Biochemist: The target is a DUF3806 domain-containing protein from Cellulophaga.

Target sequence: MDINLILNKINFVSRYKEICLDHNDYENRLRGRNTKRYLAILKKLDENFSYVSKDKFFTLKYEYEAFELNLGLVINDGLVEPSLYVIRNEDWILYHRFDFISEKLHPGFRENFNLPKYKAEAELEAVLTEILKLYKDIRVAFVKDF

Starting minibinder: MKEELIKALRRLARNSGKFRFLRSLFDLQDEFGFSEEMLDRFIDAVFRYFSTGNREELEEEFEAIVFE

A model of the two together, with the target as the first chain:
């Protein structure tokens, strides 16, 4: 599976960069963690979000033929850490944090960008909306090519 | 520094769920500064471990990668 072709087709790096630029107030970020409230925000955006307590992350799963194309989110301390993980027939075949794959596709990315920040739950919801759209576009592009 | 890295990798292998294991490799890369190529090799070894369940084999792969 060549995920890089899919990511390039949807302009993944520039879109993720824009999210990071729009949400870049590290100094005033909302400290702490609130799993219950953050899951409620996520479920407003898509009812199928869940929280995996053992690994302390939120996920949205999407099944297509033999594949699961899954969004992973670690959300705490005013930072949103998105990742894509892909499973084929129960075998893990891909795991990428959005900022690290952006670095691979566009060397130098992580010098200035890594994770979007949020100062409040309203900004968190905005960040999550933008990330969710990006992830869902990955799913659409994947279905078209496979 | 190689001894500290291998110790951290072994700790992850014994104490983490699948997502957390993979995620923590990226934190280790930030901490120890190893190459993207090395990170990819650790990830591939972990994927094989998820498939086989063989932790001894995983730890041997980690040692080979770190001390190469």
């Amino acid at each position: 599976m060549d995920i890089n072709l899919i990511l390039n087709k949807i302009n993944f790096v520039s879109r993720y960069k824009e999210i990071c630029l729009d949400h870049n107030d590290y100094e005033n970020r909302l400290r702490g963690r609130n799993t219950k409230r953050y899951l409620a925000i996520l479920k407003k955006l898509d009812e199928n979000f869940s929280y995996v307590s053992k690994d302390k992350f939120f996920t949205l799963k999407y099944e297509y033929e033999a594949f699961e194309l899954n969004l992973g989110l670690v959300i705490n301390d005013g930072l949103v850490e998105p990742s894509l993980y892909v499973i084929r027939n129960e075998d893990w075949i891909l795991y990428h944090r959005f900022d690290f794959i952006s670095e691979k596709l566009h060397p130098g990315f992580r010098e200035n960008f890594n994770l979007p920040k949020y100062k409040a739950e309203a900004e968190l919801e905005a960040v999550l909306t933008e990330i969710l759209k990006l992830y869902k576009d990955i799913r659409v592009a994947f279905v078209k090519d496979f | 520094m190689k001894e500290e890295l291998i110790k951290a990798l072994r700790r992850l292998a014994r104490n983490s769920g699948k997502f957390r294991f993979l995620r923590s490799l990226f934190d280790l890369q930030d901490e120890f500064g190893f190459s993207e190529e090395m990170l990819d090799r650790f990830i591939d070894a972990v994927f094989r471990y998820f498939s086989t369940g063989n932790r001894e084999e995983l730890e041997e792969e980690f040692e080979a990668i770190v001390f190469e």

Structural biologist: Every structure and binding outcome here is predicted from a model, not measured.

Biochemist: What does L22->F do to the binder?

Structural biologist: L22, on helix 2, rests against the target's W92 and Y95. The variant scores far below the starting design, our template. F22 keeps both partners, but the binder's F47 loses Y95, F50 loses W92, and G17 loses its hydrogen bond to target D55. The ring may crowd its present neighbors.

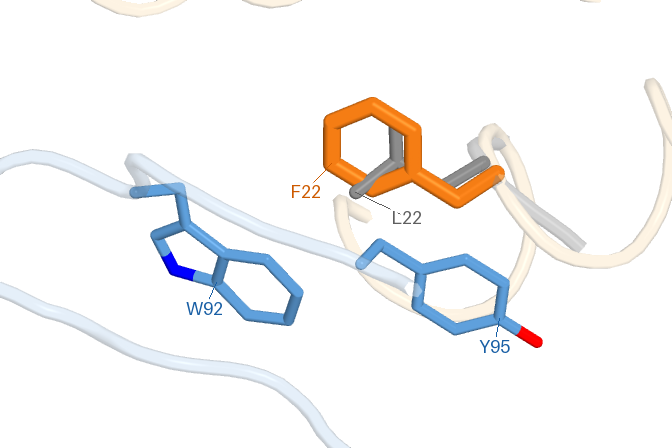
L22->F beside W92 and Y95, with the old side chain gray, the new one orange and target residues blue. In every panel, a dashed line is a polar contact in that particular model; the description keeps to bonds found in a majority of the models.

Biochemist: And F19->H + R20->M + R23->K?

Structural biologist: F19 nestles among the target's D55, F57, G72, Y85 and Y95; R20 touches D55; R23 meets V74 and forms a salt bridge with E81. Computed binding goes down sharply. No reliable binding position emerges, so contacts cannot identify a culprit.

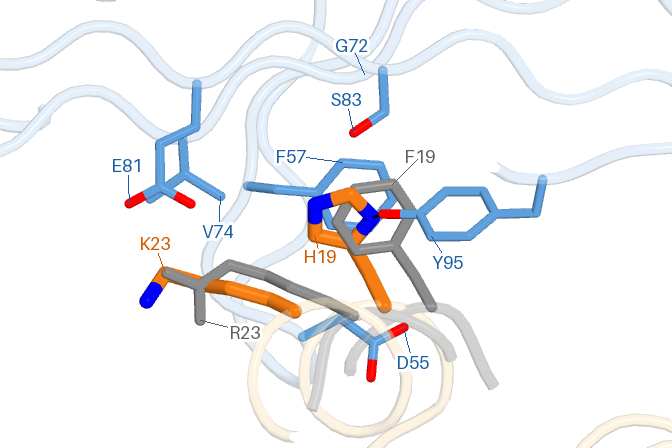
F19->H and R23->K with target D55, F57, V74, E81 and Y95.

Biochemist: What about F19->I alone?

Structural biologist: That replaces the ring in the same largely aromatic pocket, and it scores below the template. I19 trades target G72 for W92 and keeps the other partners. A branched side chain probably fits there less well than a flat ring.

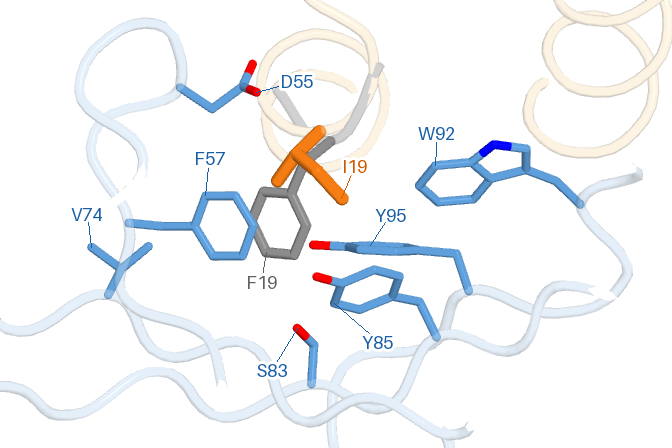
F19->I among target D55, F57, Y85, W92 and Y95.

Biochemist: How does R20->N + F26->M + F47->R fare?

Structural biologist: R20 lies against target D55, F26 against Y95, R97 and F100, and F47, on helix 3, covers the strand from W92 to Y95. The variant scores far below the template. N20 and M26 retain those partners, while R47 reaches only I93. Lost aromatic cover is a plausible cause, though it isn't isolated.

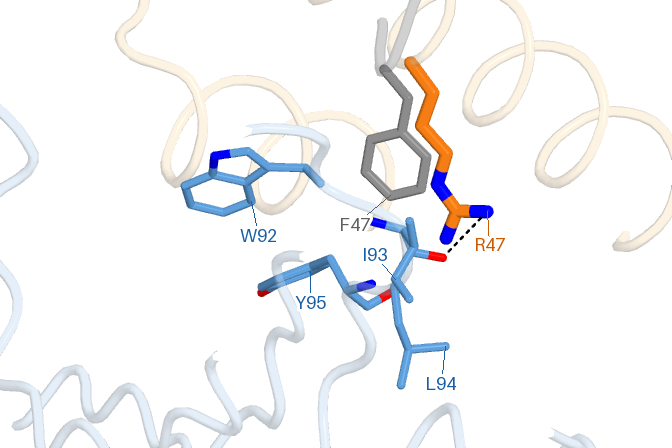
F47->R along target W92, I93, L94 and Y95.

Biochemist: And F19->Y + L22->I + F50->Y?

Structural biologist: F19 fills its pocket, L22 touches target W92 and Y95, and F50 also leans on W92. Computed binding goes down a long way. The substitutions look conservative, but the binder's placement becomes too uncertain to explain the drop.

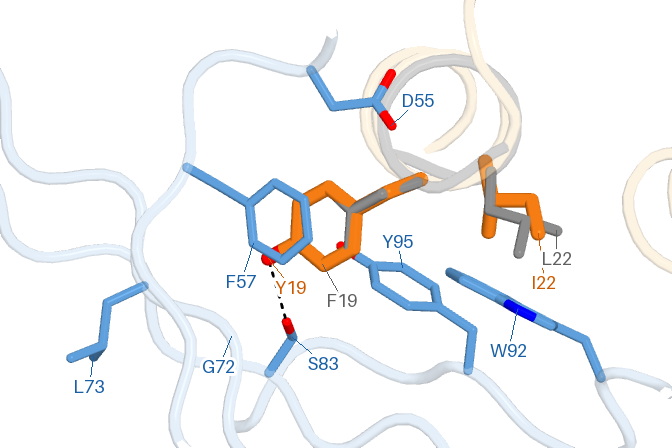
F19->Y and L22->I near target D55, F57, W92 and Y95.

Biochemist: What happens with G17->S?

Structural biologist: This loop glycine hydrogen-bonds to target D55 through its backbone. Serine scores below it. Both S17 and the binder's R20 form new hydrogen bonds with D55, but the original bond and R20's packing there disappear. The loop may favor glycine's flexibility.

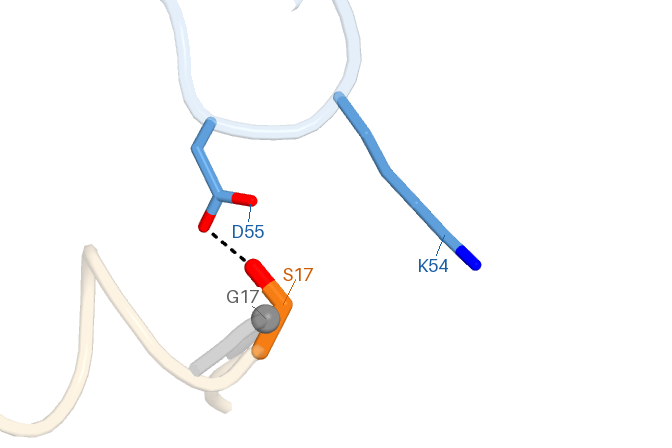
G17->S beside target K54 and D55.

Biochemist: How about L22->R + F26->D + E36->W?

Structural biologist: L22 and F26 cover the target's W92, Y95 and F100 between them, and E36 sits near its E103. This scores far below the template. The binder docks differently: R22 pairs with target E81, W36 touches L79, and D26 has no stable partner. Charging two hydrophobic positions together may undo the original fit.

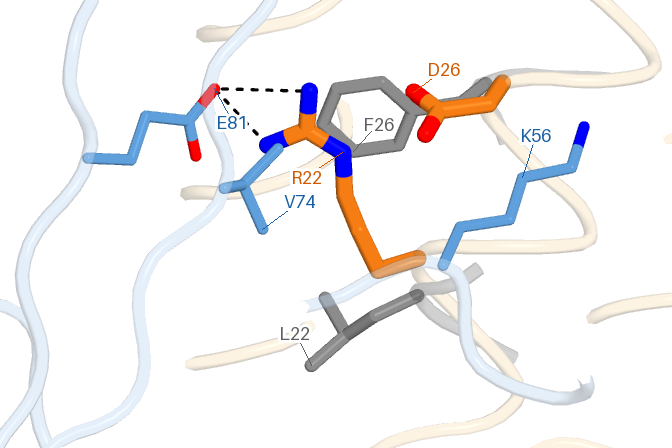
L22->R and F26->D near target K56, V74 and E81, with the old binder laid onto the new pose.

Biochemist: And F26->M by itself?

Structural biologist: F26 lies on target Y95, R97 and F100. Computed binding is essentially unchanged, and the template stays. Methionine reaches the same residues, suggesting that a ring is optional here.

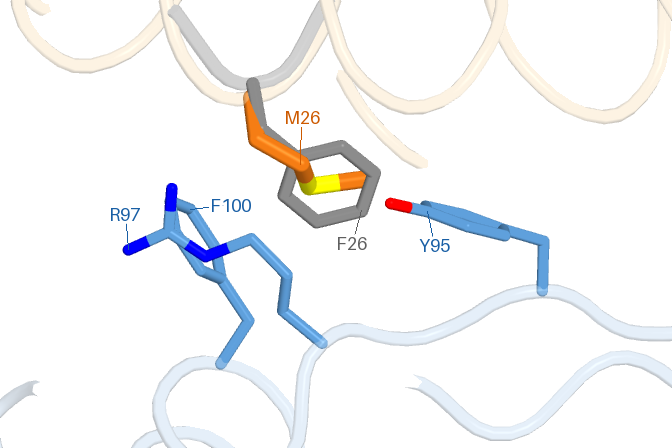
F26->M against target Y95, R97 and F100.

Biochemist: What does R20->Y + F47->W + F50->I give?

Structural biologist: R20 contacts target D55, while F47 and F50 share W92. Computed binding goes down steeply. The model finds no dependable arrangement, so poor fit along the strand is only a guess.

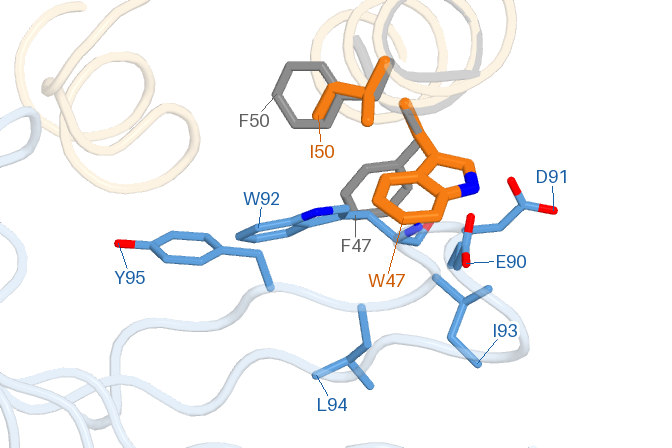
F47->W and F50->I by target W92 through Y95, with the variant laid onto the earlier pose.

Biochemist: And A8->V?

Structural biologist: A8, on helix 1, has no lasting contact with the target. The variant scores about level with the template and isn't kept. Valine finds no partner either, which likely explains it.

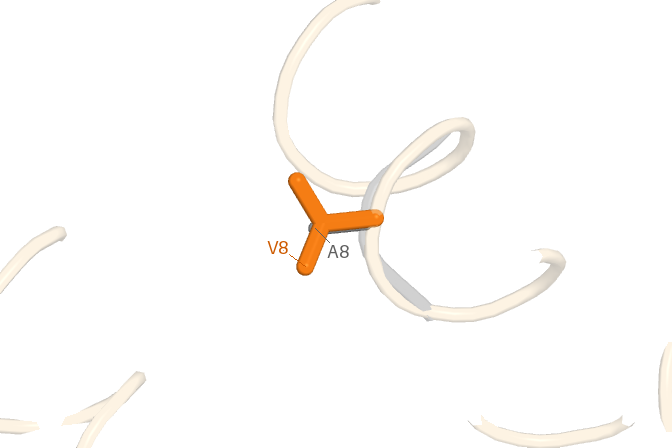
A8->V, with no target residue close enough to draw.

Biochemist: What about E36->V?

Structural biologist: E36, on helix 3, puts its negative charge near the target's E103. Computed binding goes up, and this becomes the template. V36 settles against target F100 and K104, while the binder's D30 gains a salt bridge to R97. Relieving repulsion and adding nonpolar contact probably both help.

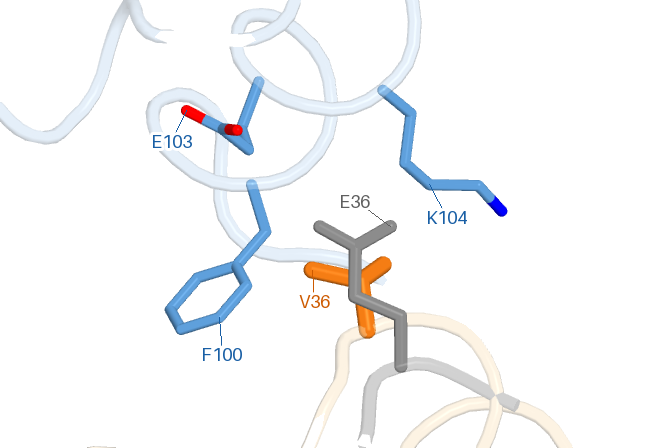
E36->V near target F100, E103 and K104.

Biochemist: How does D40->N do?

Structural biologist: D40 hydrogen-bonds to target H96 and forms a salt bridge with K104. The variant scores below the new template. N40 holds neither partner despite its similar size, so the charge seems to matter.

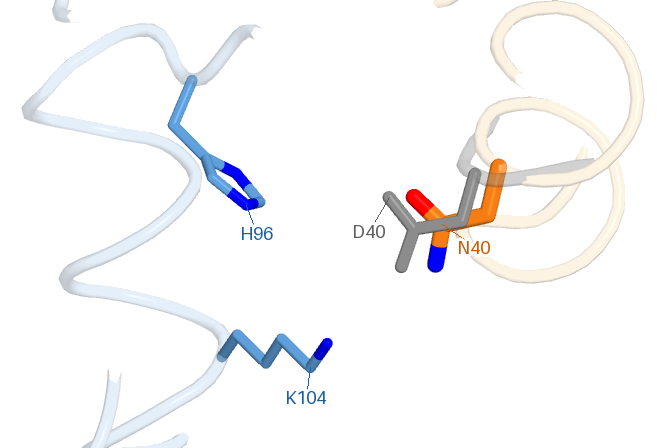
D40->N beside target H96 and K104.

Biochemist: And K7->E + F19->H + Q29->A?

Structural biologist: K7 has no regular partner, F19 occupies its pocket, and Q29 touches target F100 and hydrogen-bonds to R110. Computed binding goes down. E7 stays unengaged, H19 loses G72, and A29 loses the R110 bond. Either loss could contribute.

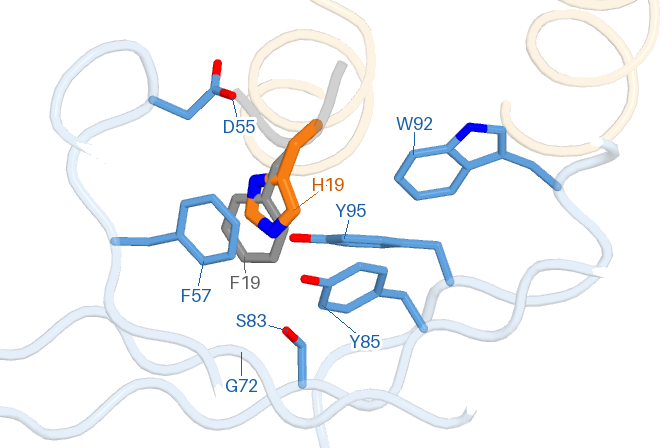
F19->H among target D55, F57, G72, Y85 and Y95.

Biochemist: What comes of G17->R + F26->D + F50->M?

Structural biologist: G17 now only grazes target K54 and D55; F26 covers Y95, H96, R97 and F100; F50 meets W92. Computed binding holds roughly steady, so the template stands. R17 skims D55, M50 keeps W92, and D26 loses H96 but hydrogen-bonds to Y95, perhaps offsetting the missing ring.

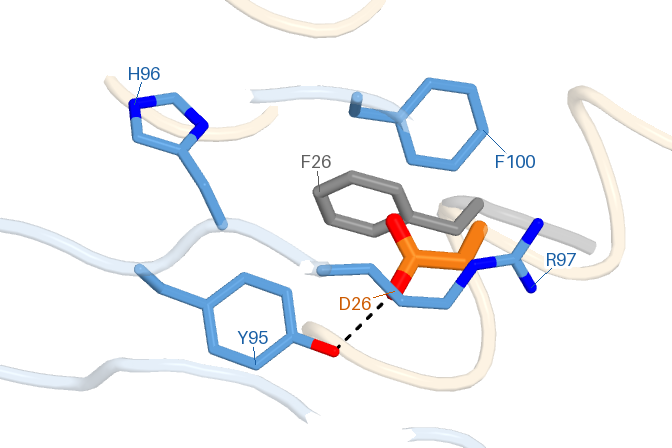
F26->D against target Y95, H96, R97 and F100.

Biochemist: And F19->H + L22->F + D27->H?

Structural biologist: F19 and L22 share target Y95, while D27 has no consistent contact. This variant scores above the template and replaces it. H19 hydrogen-bonds to Y95 and touches W92, F22 rests on both, and H27 hydrogen-bonds to target E81, which loses its salt bridge with the binder's R23.

Biochemist: Yet L22->F alone scores far below the start.

Structural biologist: Yes, and both earlier variants containing H19 score below their templates. Perhaps the smaller histidine makes room for F22, or H27 supplies the gain by replacing an acid near E81. No variant separates these possibilities.

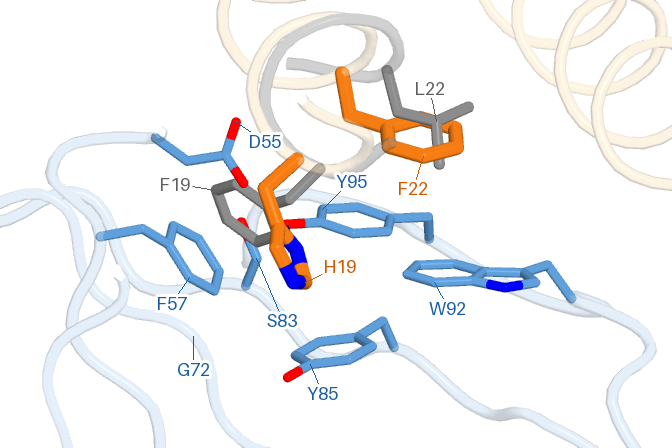
F19->H and L22->F among target D55, F57, Y85, W92 and Y95.

Biochemist: What does Q29->L do?

Structural biologist: Q29 still touches target F100 and hydrogen-bonds to R110. With leucine, computed binding goes down. L29 keeps F100 but cannot make that bond, and the binder's L39 and I43 lose target H96. The polar tip appears useful.

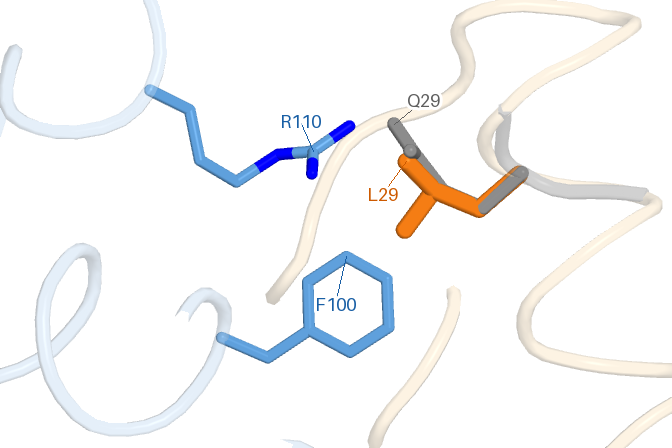
Q29->L beside target F100 and R110.

Biochemist: Which design is best overall?

Structural biologist: The one carrying F19->H + L22->F + D27->H + E36->V. It scores far above the start, with a confidently predicted interface.

Final sequence: MKEELIKALRRLARNSGKHRFFRSLFHLQDEFGFSVEMLDRFIDAVFRYFSTGNREELEEEFEAIVFE

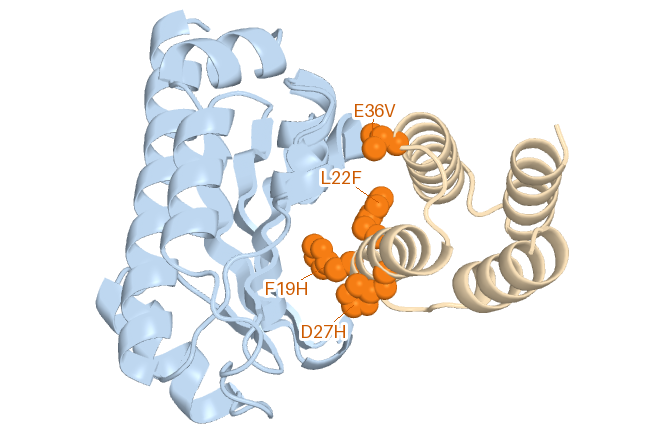
The final complex, with the target pale blue, the binder pale orange and side chains that differ from the start as orange spheres.

Biochemist: So what does this target want from a binder?

Structural biologist: The predictions favor two helices covering the target's aromatic surface around W92, Y95 and F100. On the binder, that means a flat ring at 19 and hydrophobic side chains at 22, 47 and 50, with H19 and F22 favored as a set with H27, which faces target E81. Position 26 is more forgiving, accepting methionine and, in one combination, aspartate.

Around that core, they favor glycine at 17, glutamine at 29 for target R110, aspartate at 30 for R97 and R110, aspartate at 40 for H96 and K104, and valine rather than an acid at 36, near E103. They disfavor isoleucine at 19, enlarging 22 alone and removing the polar partnerships at 29 or 40. Replacing F47 or R20 also looks risky, though that evidence comes only from combined substitutions.